The target is the ribosomal processing cysteine protease Prp from Candidatus Avacidaminococcus intestinavium.

Target sequence: MIKIKINKTATDLISGYEINGHAGYAEEGFDIVCAAVSALSLAALNGLTEHLKCEVQYVCSNGALKVELKQTPDQLTEAILVTMSMALLDIAEQYPQRVRIQERRR

Starting nanobody binder, numbered sequentially along the chain: QVQLQESGGGLVQAGGSLRLSCAASGRSSSTLDNAWFRQTPGKEREFVAAIFTVVRVTLYADSVKGRLTISRGNAKNTVSLQMNVLKPDDTAVYYCAAAPVGSLFRFDYWGQGTQVTVSS

Modelled complex:
């Protein structure tokens, strides 16, 4: 099961996200759900770092990606991060046995 | 089944450079995501850098950003790690890792490692 955490501020803006995959793919890791989650999360990170030039802390480990804004969320960071979270939520609704999303307040 | 072979390790003085290479072979010759990890004795393997294929993104650990560069080579299934301005703290065994695209940051294929030693 893929576990996704969306971190939000007290004013309901996205401040970060975390993707945790499970080891134990049944097949050689070709999984359209995993590929979609990976692509969305990496595209959002790339938009923050390379397009907006935001201050971002990220950590990649075996099986996980964590991303946190090091600046106050604003309208531009929201445009990227809400786009990502809407797509991830749609995936989770279509594949509830495969993807779980949690929101967390900070 | 993918087999990975690292090369390019060695001894270098602080401030120096090395270039590591990783060649992949085997049944899964298709698209791979690649990473480099490193390990010192008594510590857990730590992430160094990753290069993703479908979404072309490179990621780096904070400790190496600006000094190390992951890239794909011209040869099929080759990835490199250019290591510049090396510090004694960079001394470790460097492991090449790979995963089929869509493995969600999990790397299942590993090389045997290559030693990098940075002298002061």
């Amino acid at each position: 099961m893929i576990k996704i955490k969306i971190n939000k501020t007290a004013t309901d803006l996205i401040s970060g996200y975390e993707i945790n995959g499970h080891a134990g793919y049944a097949e050689e890791g070709f999984d359209i759900v995993c590929a979609a989650v990976s692509a969305l999360s990496l595209a959002a990170l790339n938009g923050l770092t390379e397009h907006l030039k935001c201050e971002v802390q990220y950590v990649c480990s075996n099986g996980a990606l964590k991303v946190e804004l090091k600046q106050t969320p604003d309208q531009l960071t929201e445009a990227i991060l809400v786009t990502m979270s809407m797509a991830l939520l749609d995936i989770a609704e279509q594949y509830p046995q495969r993807v779980r999303i949690q929101e967390r307040r900070r | 089944q993918v087999q990975l072979q690292e090369s390019g390790g060695g001894l270098v003085q602080a401030g120096g450079s090395l270039r590591l290479s990783c060649a992949a072979s085997g049944r899964s010759s298709s698209t791979l995501d690649n990473a480099w990890f490193r390990q010192t004795p008594g510590k857990e393997r730590e992430f160094v850098a990753a290069i993703f294929t479908v979404v072309r993104v490179t990621l780096y650990a904070d400790s190496v950003k600006g000094r190390l560069t992951i890239s794909r080579g011209n040869a099929k299934n080759t990835v490199s790690l250019q290591m510049n301005v090396l510090k004694p703290d960079d001394t470790a065994v460097y492991y090449c890792a790979a995963a089929p695209v869509g493995s969600l940051f999990r790397f299942d294929y590993w090389g045997q490692g290559t030693q990098v030693t940075v002298s002061s």

All structures and binding effects described here are predicted by computation, not measured in a laboratory.

## Trial 1: positions 30 and 104

Changing the binder's serine 30 to glycine and leucine 104 to tyrosine is predicted to weaken binding greatly relative to the starting design, the first baseline. Position 30 makes no lasting contact either way. In the CDR3 loop, Leu104 nestles among the target's Ile2, Ile19, Gly21, Val37 and Ser38. Tyrosine loses Ile2 and Gly21, suggesting that a rigid ring fits this largely nonpolar pocket poorly.

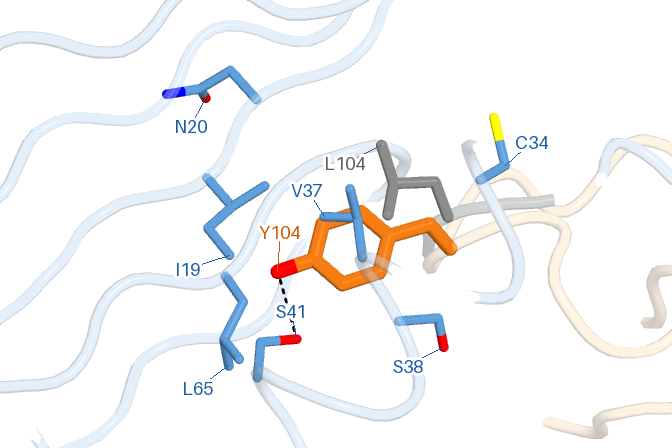
Leucine 104 to tyrosine, with the old side chain gray, the new one orange, and target residues including Ile19, Val37 and Ser38 blue. Only one of the repeated predictions is pictured each time, with dashes for its possible hydrogen bonds; the text counts only contacts that most of the models share.

## Trial 2: positions 52 and 104

Phenylalanine 52 to methionine, with leucine 104 to threonine, is predicted to be very damaging. In CDR2, methionine preserves the contact with the target's Leu42. Threonine touches only the target's Ile2 and Cys34, and is probably too short to fill the pocket.

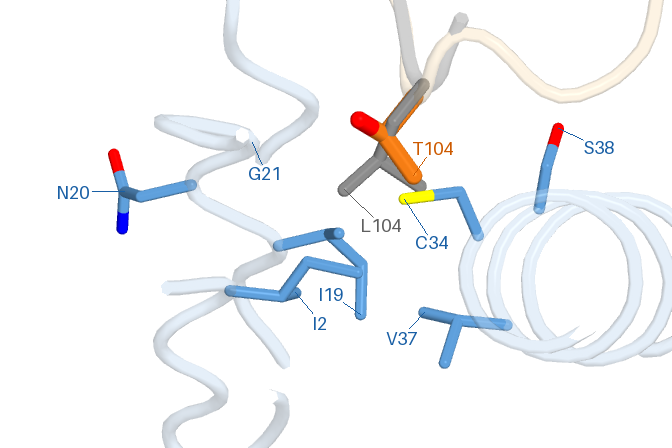
Leucine 104 to threonine, beside target Ile2, Ile19 and Cys34.

## Trial 3: positions 52, 103 and 104

A variant combining phenylalanine 52 to tyrosine, serine 103 to arginine and leucine 104 to proline underperforms badly in silico. Tyr52 still meets the target's Leu42, and Arg103 merely grazes its Ala26. Proline retains only target Ser38, so a vacated pocket is a plausible cause.

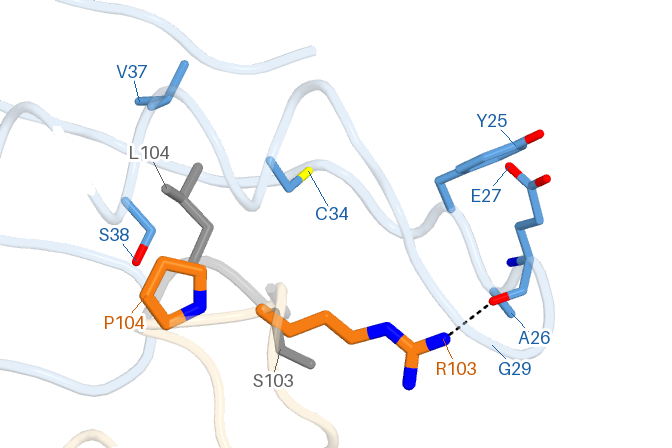
Leucine 104 to proline and serine 103 to arginine, near target Ala26, Val37 and Ser38.

## Trial 4: positions 28, 52 and 103

Serine 28 to lysine, phenylalanine 52 to arginine and serine 103 to tyrosine are together predicted to diminish binding sharply. Neither serine has a stable contact to lose, while arginine brings charge to a position facing the target's nonpolar Leu42. The variant cannot be placed reliably, so the cause remains uncertain.

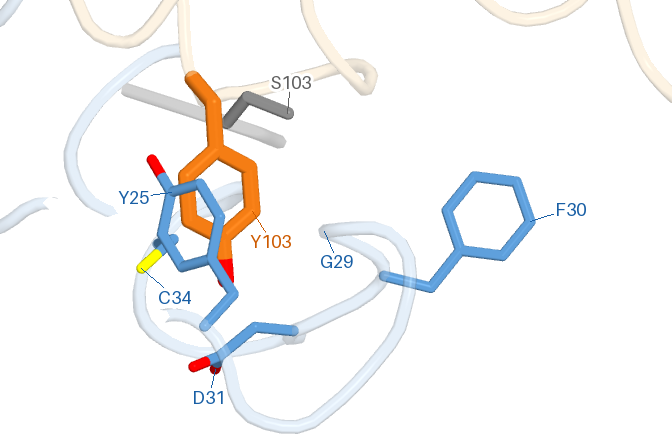
Serine 103 to tyrosine, overlaid on the baseline pose near target Tyr25, Phe30 and Asp31.

## Trial 5: positions 52, 101 and 102

Changing phenylalanine 52 to leucine, valine 101 to methionine and glycine 102 to asparagine is predicted to weaken binding severely. In the baseline, Val101 brushes the target's Gly29, and Gly102 its Asp31, Cys34 and Ala35. No dependable complex emerges to explain the decline.

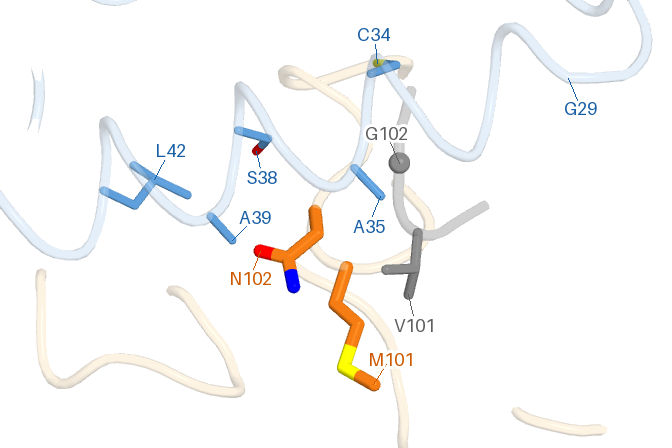
Glycine 102 to asparagine and valine 101 to methionine, near target Gly29, Cys34 and Ala35.

## Trial 6: positions 30, 102 and 105

With serine 30 to lysine, glycine 102 to valine and phenylalanine 105 to glutamine, the design falls far behind in silico. Lys30 stays clear, and Val102 gains the target's Ala35. Phe105 lies against target Ile19, Leu42, Gly63, Ala64 and Leu65. Glutamine keeps the backbone hydrogen bond to Gly63 but trades that packing for target Cys60, probably a poor exchange.

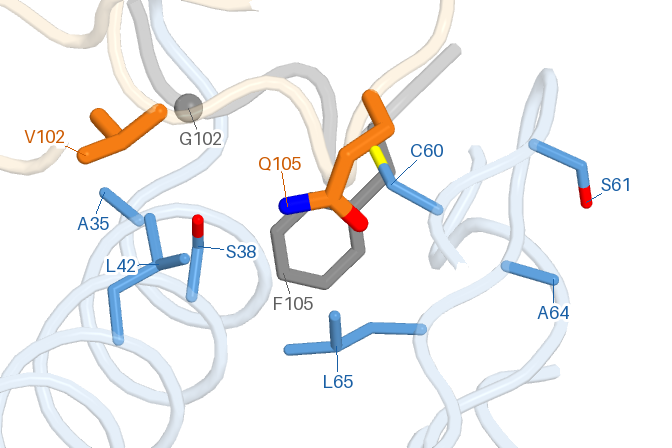
Phenylalanine 105 to glutamine and glycine 102 to valine, with target Ala35, Leu42, Cys60 and Leu65.

## Trial 7: positions 57, 102 and 108

Valine 57 to leucine, glycine 102 to leucine and aspartate 108 to tyrosine are jointly predicted to strengthen binding, and all enter the baseline. Leu102 covers the target's helical Ala35, Ser38 and Ala39, whose small side chains leave room, and its backbone hydrogen-bonds to Ser38. Leu57 exchanges target Leu42 for Leu45, while Tyr108 rests against target Glu28. Added surface burial may explain the gain, though no change is isolated.

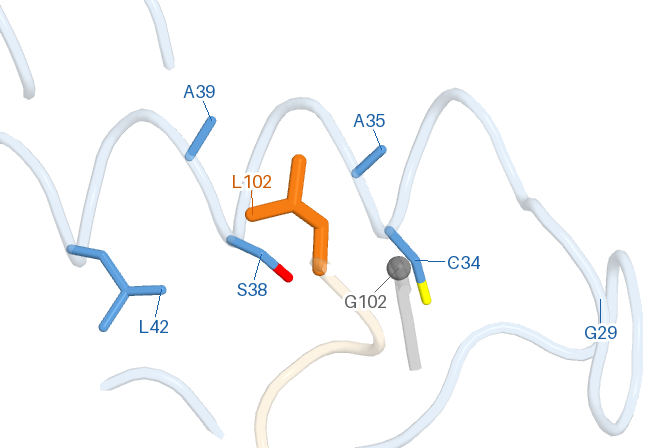
Glycine 102 to leucine, beside target Ala35, Ser38 and Ala39.

## Trial 8: positions 59 and 105

Leucine 59 to valine, paired with phenylalanine 105 to aspartate, is predicted to be highly damaging. The shorter Val59 keeps the target's Tyr58 but loses Leu45 and Cys60. Asp105 hydrogen-bonds to Tyr58 while surrendering all the ring's contacts. A new salt bridge from binder Asp62 to target Lys70 apparently cannot replace the lost packing.

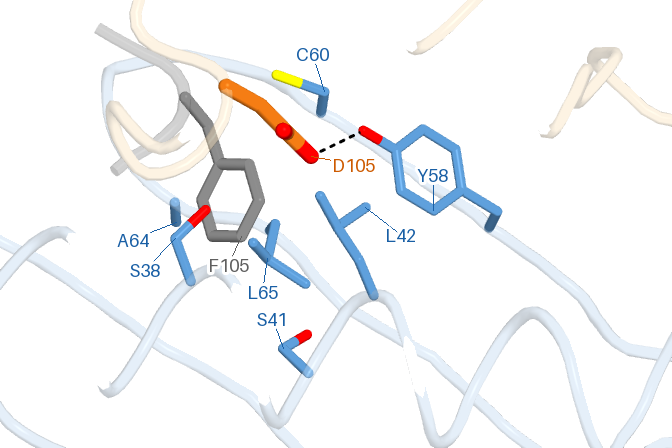
Phenylalanine 105 to aspartate, among target Leu42, Tyr58 and Leu65.

## Trial 9: positions 104 and 109

Changing leucine 104 to tyrosine and tyrosine 109 to arginine is predicted to diminish binding greatly. Arg109 forfeits a hydrogen bond to the target's Glu28, despite their opposite charges. As in trial 1, Tyr104 misses target Ile2 and Gly21, and binder Phe105 loses target Ile19, suggesting that the ring disturbs its neighbor.

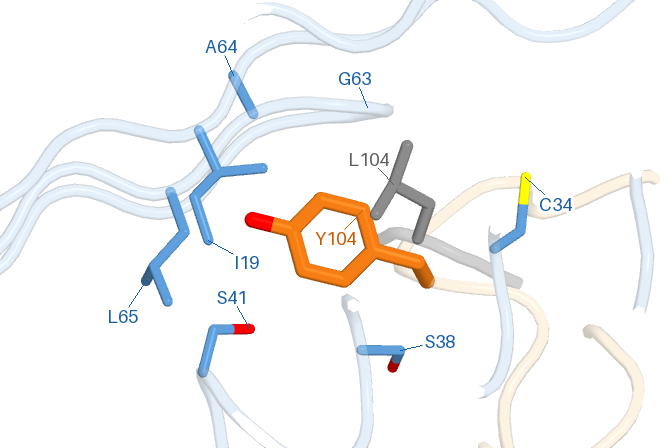
Leucine 104 to tyrosine, near target Ile19, Cys34 and Ser38.

## Trial 10: positions 57 and 104

The variant with leucine 57 to arginine and leucine 104 to lysine outperforms the baseline in silico and replaces it. Arg57 lies along the target's Leu42 and Leu45 and hydrogen-bonds to Asn46 and Thr49. Lys104 keeps target Ile2, Ile19 and Cys34 while adding hydrogen bonds to the backbone of Gly21 and Gly63. Both residues seem to suit their sites by combining a hydrocarbon stem with a hydrogen-bonding tip, though their contributions cannot be separated.

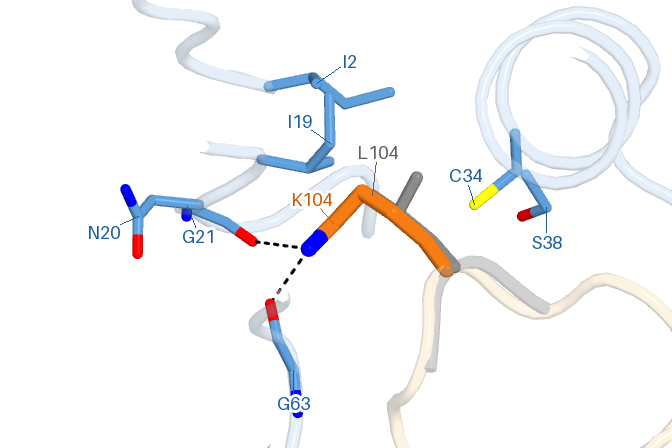
Leucine 104 to lysine, among target Ile2, Ile19, Gly21 and Gly63.

## Trial 11: positions 107, 108 and 109

Phenylalanine 107 to asparagine, tyrosine 108 to phenylalanine and tyrosine 109 to alanine are predicted to weaken binding markedly. In the baseline, Phe107's backbone hydrogen-bonds to the target's Asn62, Tyr109 touches its Glu28, and Tyr108 no longer has a consistent partner. Removing rings might unsettle CDR3, but the variant's placement is too uncertain to tell.

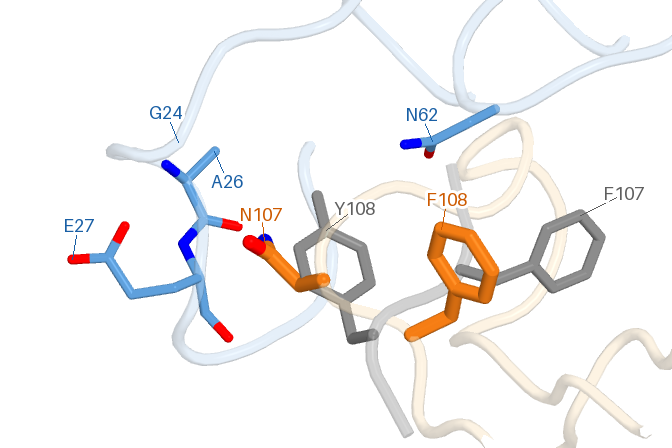
Tyrosine 108 to phenylalanine and phenylalanine 107 to asparagine, near target Ala26, Glu27 and Asn62.

## Trial 12: positions 105, 106 and 107

A large loss of binding is predicted for phenylalanine 105 to histidine, arginine 106 to leucine and phenylalanine 107 to isoleucine. Histidine is more polar than the ring it replaces, and leucine lacks the polar tip that may underlie Arg106's hydrogen bond to the target's His22. Without a credible complex, these explanations are tentative.

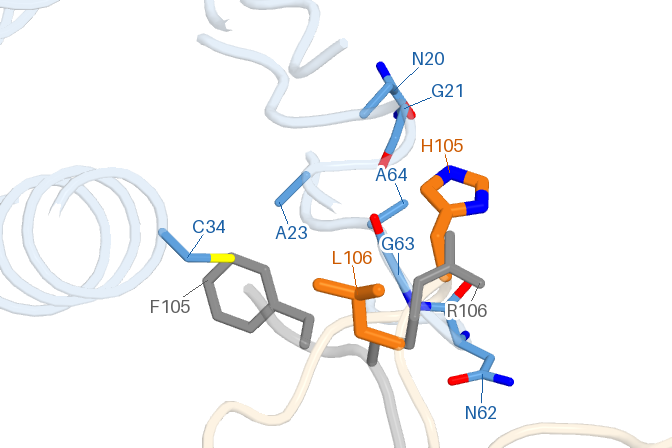
Phenylalanine 105 to histidine and arginine 106 to leucine, overlaid on the baseline pose near target Gly21, Gly63 and Ala64.

## Trial 13: positions 59 and 102

Leucine 59 to tryptophan, with leucine 102 to isoleucine, underperforms by a wide margin in silico. Tryptophan may crowd the target's Tyr58 and Cys60, and isoleucine, which branches nearer the backbone, may fit the target helix poorly. No reliable binding geometry confirms either idea.

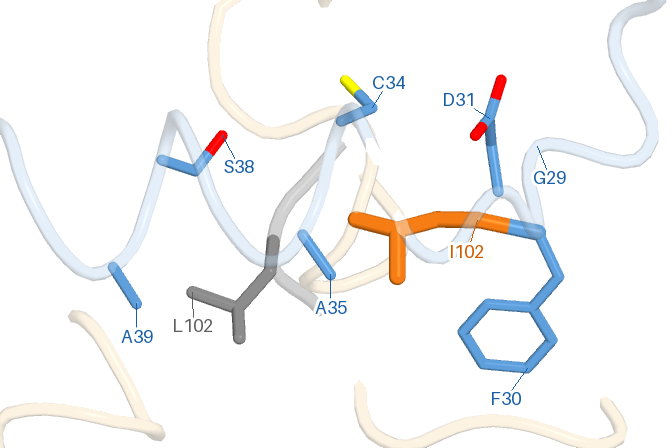
Leucine 102 to isoleucine, near target Ala35, Ser38 and Ala39.

## Trial 14: positions 102 and 108

Changing leucine 102 to phenylalanine and tyrosine 108 to leucine is predicted to diminish binding. Phe102 holds the target's Ala35 but loses Ser38 and Ala39, suggesting that shape matters more than bulk here. Position 108 makes no lasting contact either way, although binder Tyr109 slips off target Glu28.

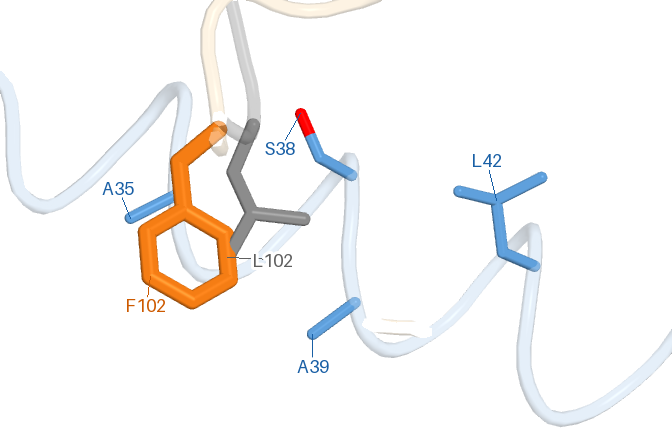
Leucine 102 to phenylalanine, beside target Ala35, Ser38 and Ala39.

## Trial 15: positions 105, 107 and 109

Phenylalanine 105 to isoleucine, phenylalanine 107 to tyrosine and tyrosine 109 to phenylalanine are predicted to be severely damaging together. Backbone hydrogen bonds to the target's Gly63 and Asn62 survive, but Ile105 leaves the hydrophobic patch for target His22, and Phe109 loses target Glu28. Nonpolar character alone seems insufficient at 105.

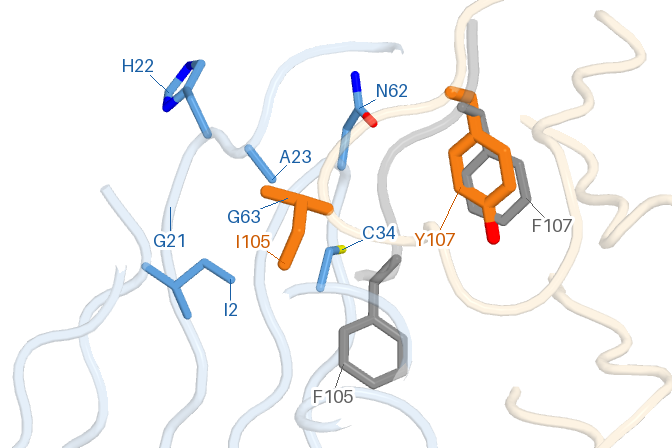
Phenylalanine 105 to isoleucine and phenylalanine 107 to tyrosine, near target His22, Asn62 and Gly63.

## Trial 16: positions 57 and 104

Arginine 57 to isoleucine, with lysine 104 to phenylalanine, is predicted to weaken binding greatly. Both new side chains are nonpolar, and the hydrogen bonds to the target's Asn46, Thr49, Gly21 and Gly63 disappear. As with tyrosine at 104, binder Phe105 loses target Ile19, again suggesting crowding.

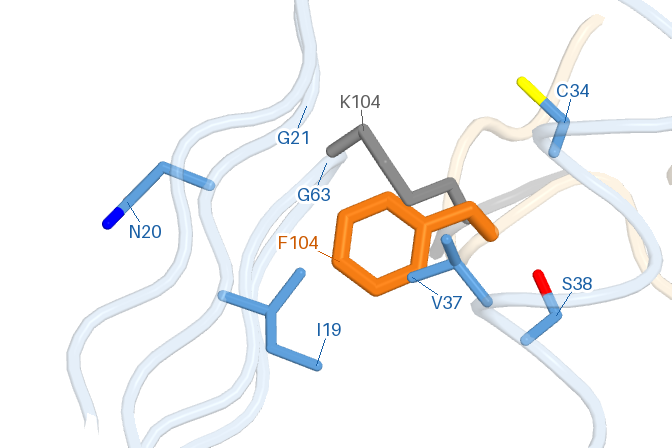
Lysine 104 to phenylalanine, among target Ile19, Gly21, Ser38 and Gly63.

## Trial 17: positions 55, 103 and 105

The combination of valine 55 to tyrosine, serine 103 to arginine and phenylalanine 105 to tyrosine fares far worse in silico. Val55 sits against the target's Ala39 and Leu42, and Ser103 skims its Ser38. Every replacement adds bulk, but the modelled complex is too doubtful to locate a clash.

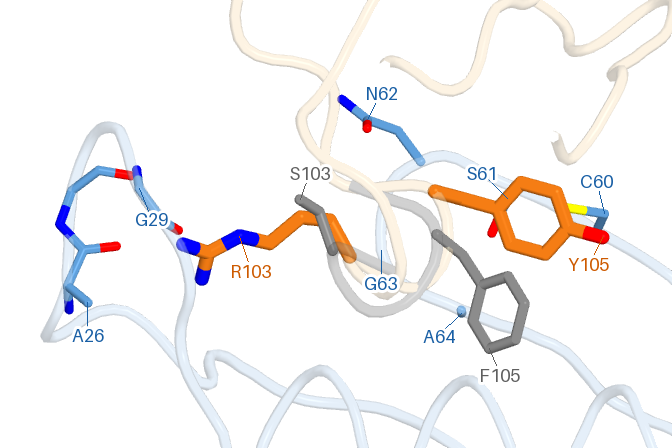
Phenylalanine 105 to tyrosine and serine 103 to arginine, overlaid on the baseline pose near target Glu27, Asn62 and Gly63.

## Trial 18: positions 57 and 106

Changing arginine 57 to lysine and arginine 106 to asparagine is predicted to weaken binding. Lys57 preserves the hydrogen bonds to the target's Asn46 and Thr49 and adds a salt bridge to Glu50. Asn106 loses both packing and hydrogen bonding with target His22, making it the likelier cause.

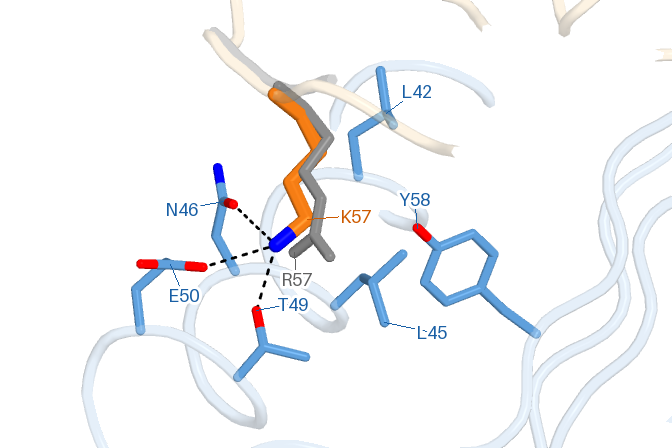
Arginine 57 to lysine, with target Asn46, Thr49 and Glu50.

## What the predictions favor

The best design comes from trial 10 and far outperforms the start in silico. It carries valine 57 to arginine, glycine 102 to leucine, leucine 104 to lysine and aspartate 108 to tyrosine.

Final sequence: QVQLQESGGGLVQAGGSLRLSCAASGRSSSTLDNAWFRQTPGKEREFVAAIFTVVRRTLYADSVKGRLTISRGNAKNTVSLQMNVLKPDDTAVYYCAAAPVLSKFRFYYWGQGTQVTVSS

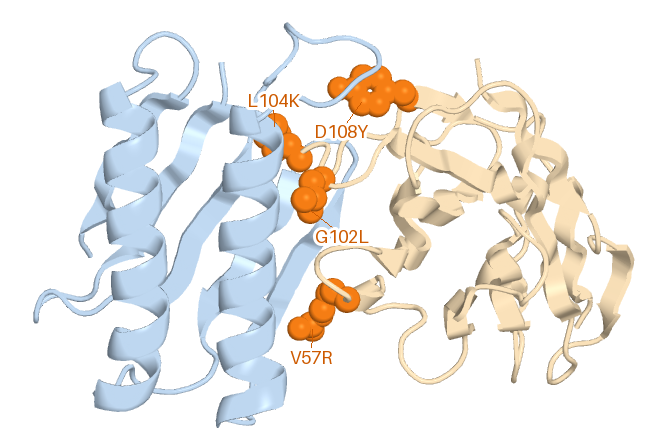
The final complex, with the target pale blue, the binder pale orange and the changed side chains as orange spheres.

The predictions favor an interface centered on CDR3. Binder position 102 suits leucine against the target's Ala35, Ser38 and Ala39. Position 104 suits a slender, flexible side chain, preferably lysine, that reaches target Ile2 and Ile19 and hydrogen-bonds to nearby backbone. Phe105 covers the hydrophobic patch around target Leu42 and Leu65, and Arg106 engages target His22.

In CDR2, position 57 suits a long side chain with a polar tip for target Asn46 and Thr49. Phe52 and Val55 supply nonpolar contact with target Leu42, as Leu59 does with target Tyr58 and Cys60.

Although every trial combines changes, the pattern argues against rings or short residues at 104, against replacing Phe105 or Leu102, and against trading nonpolar packing for an isolated polar contact.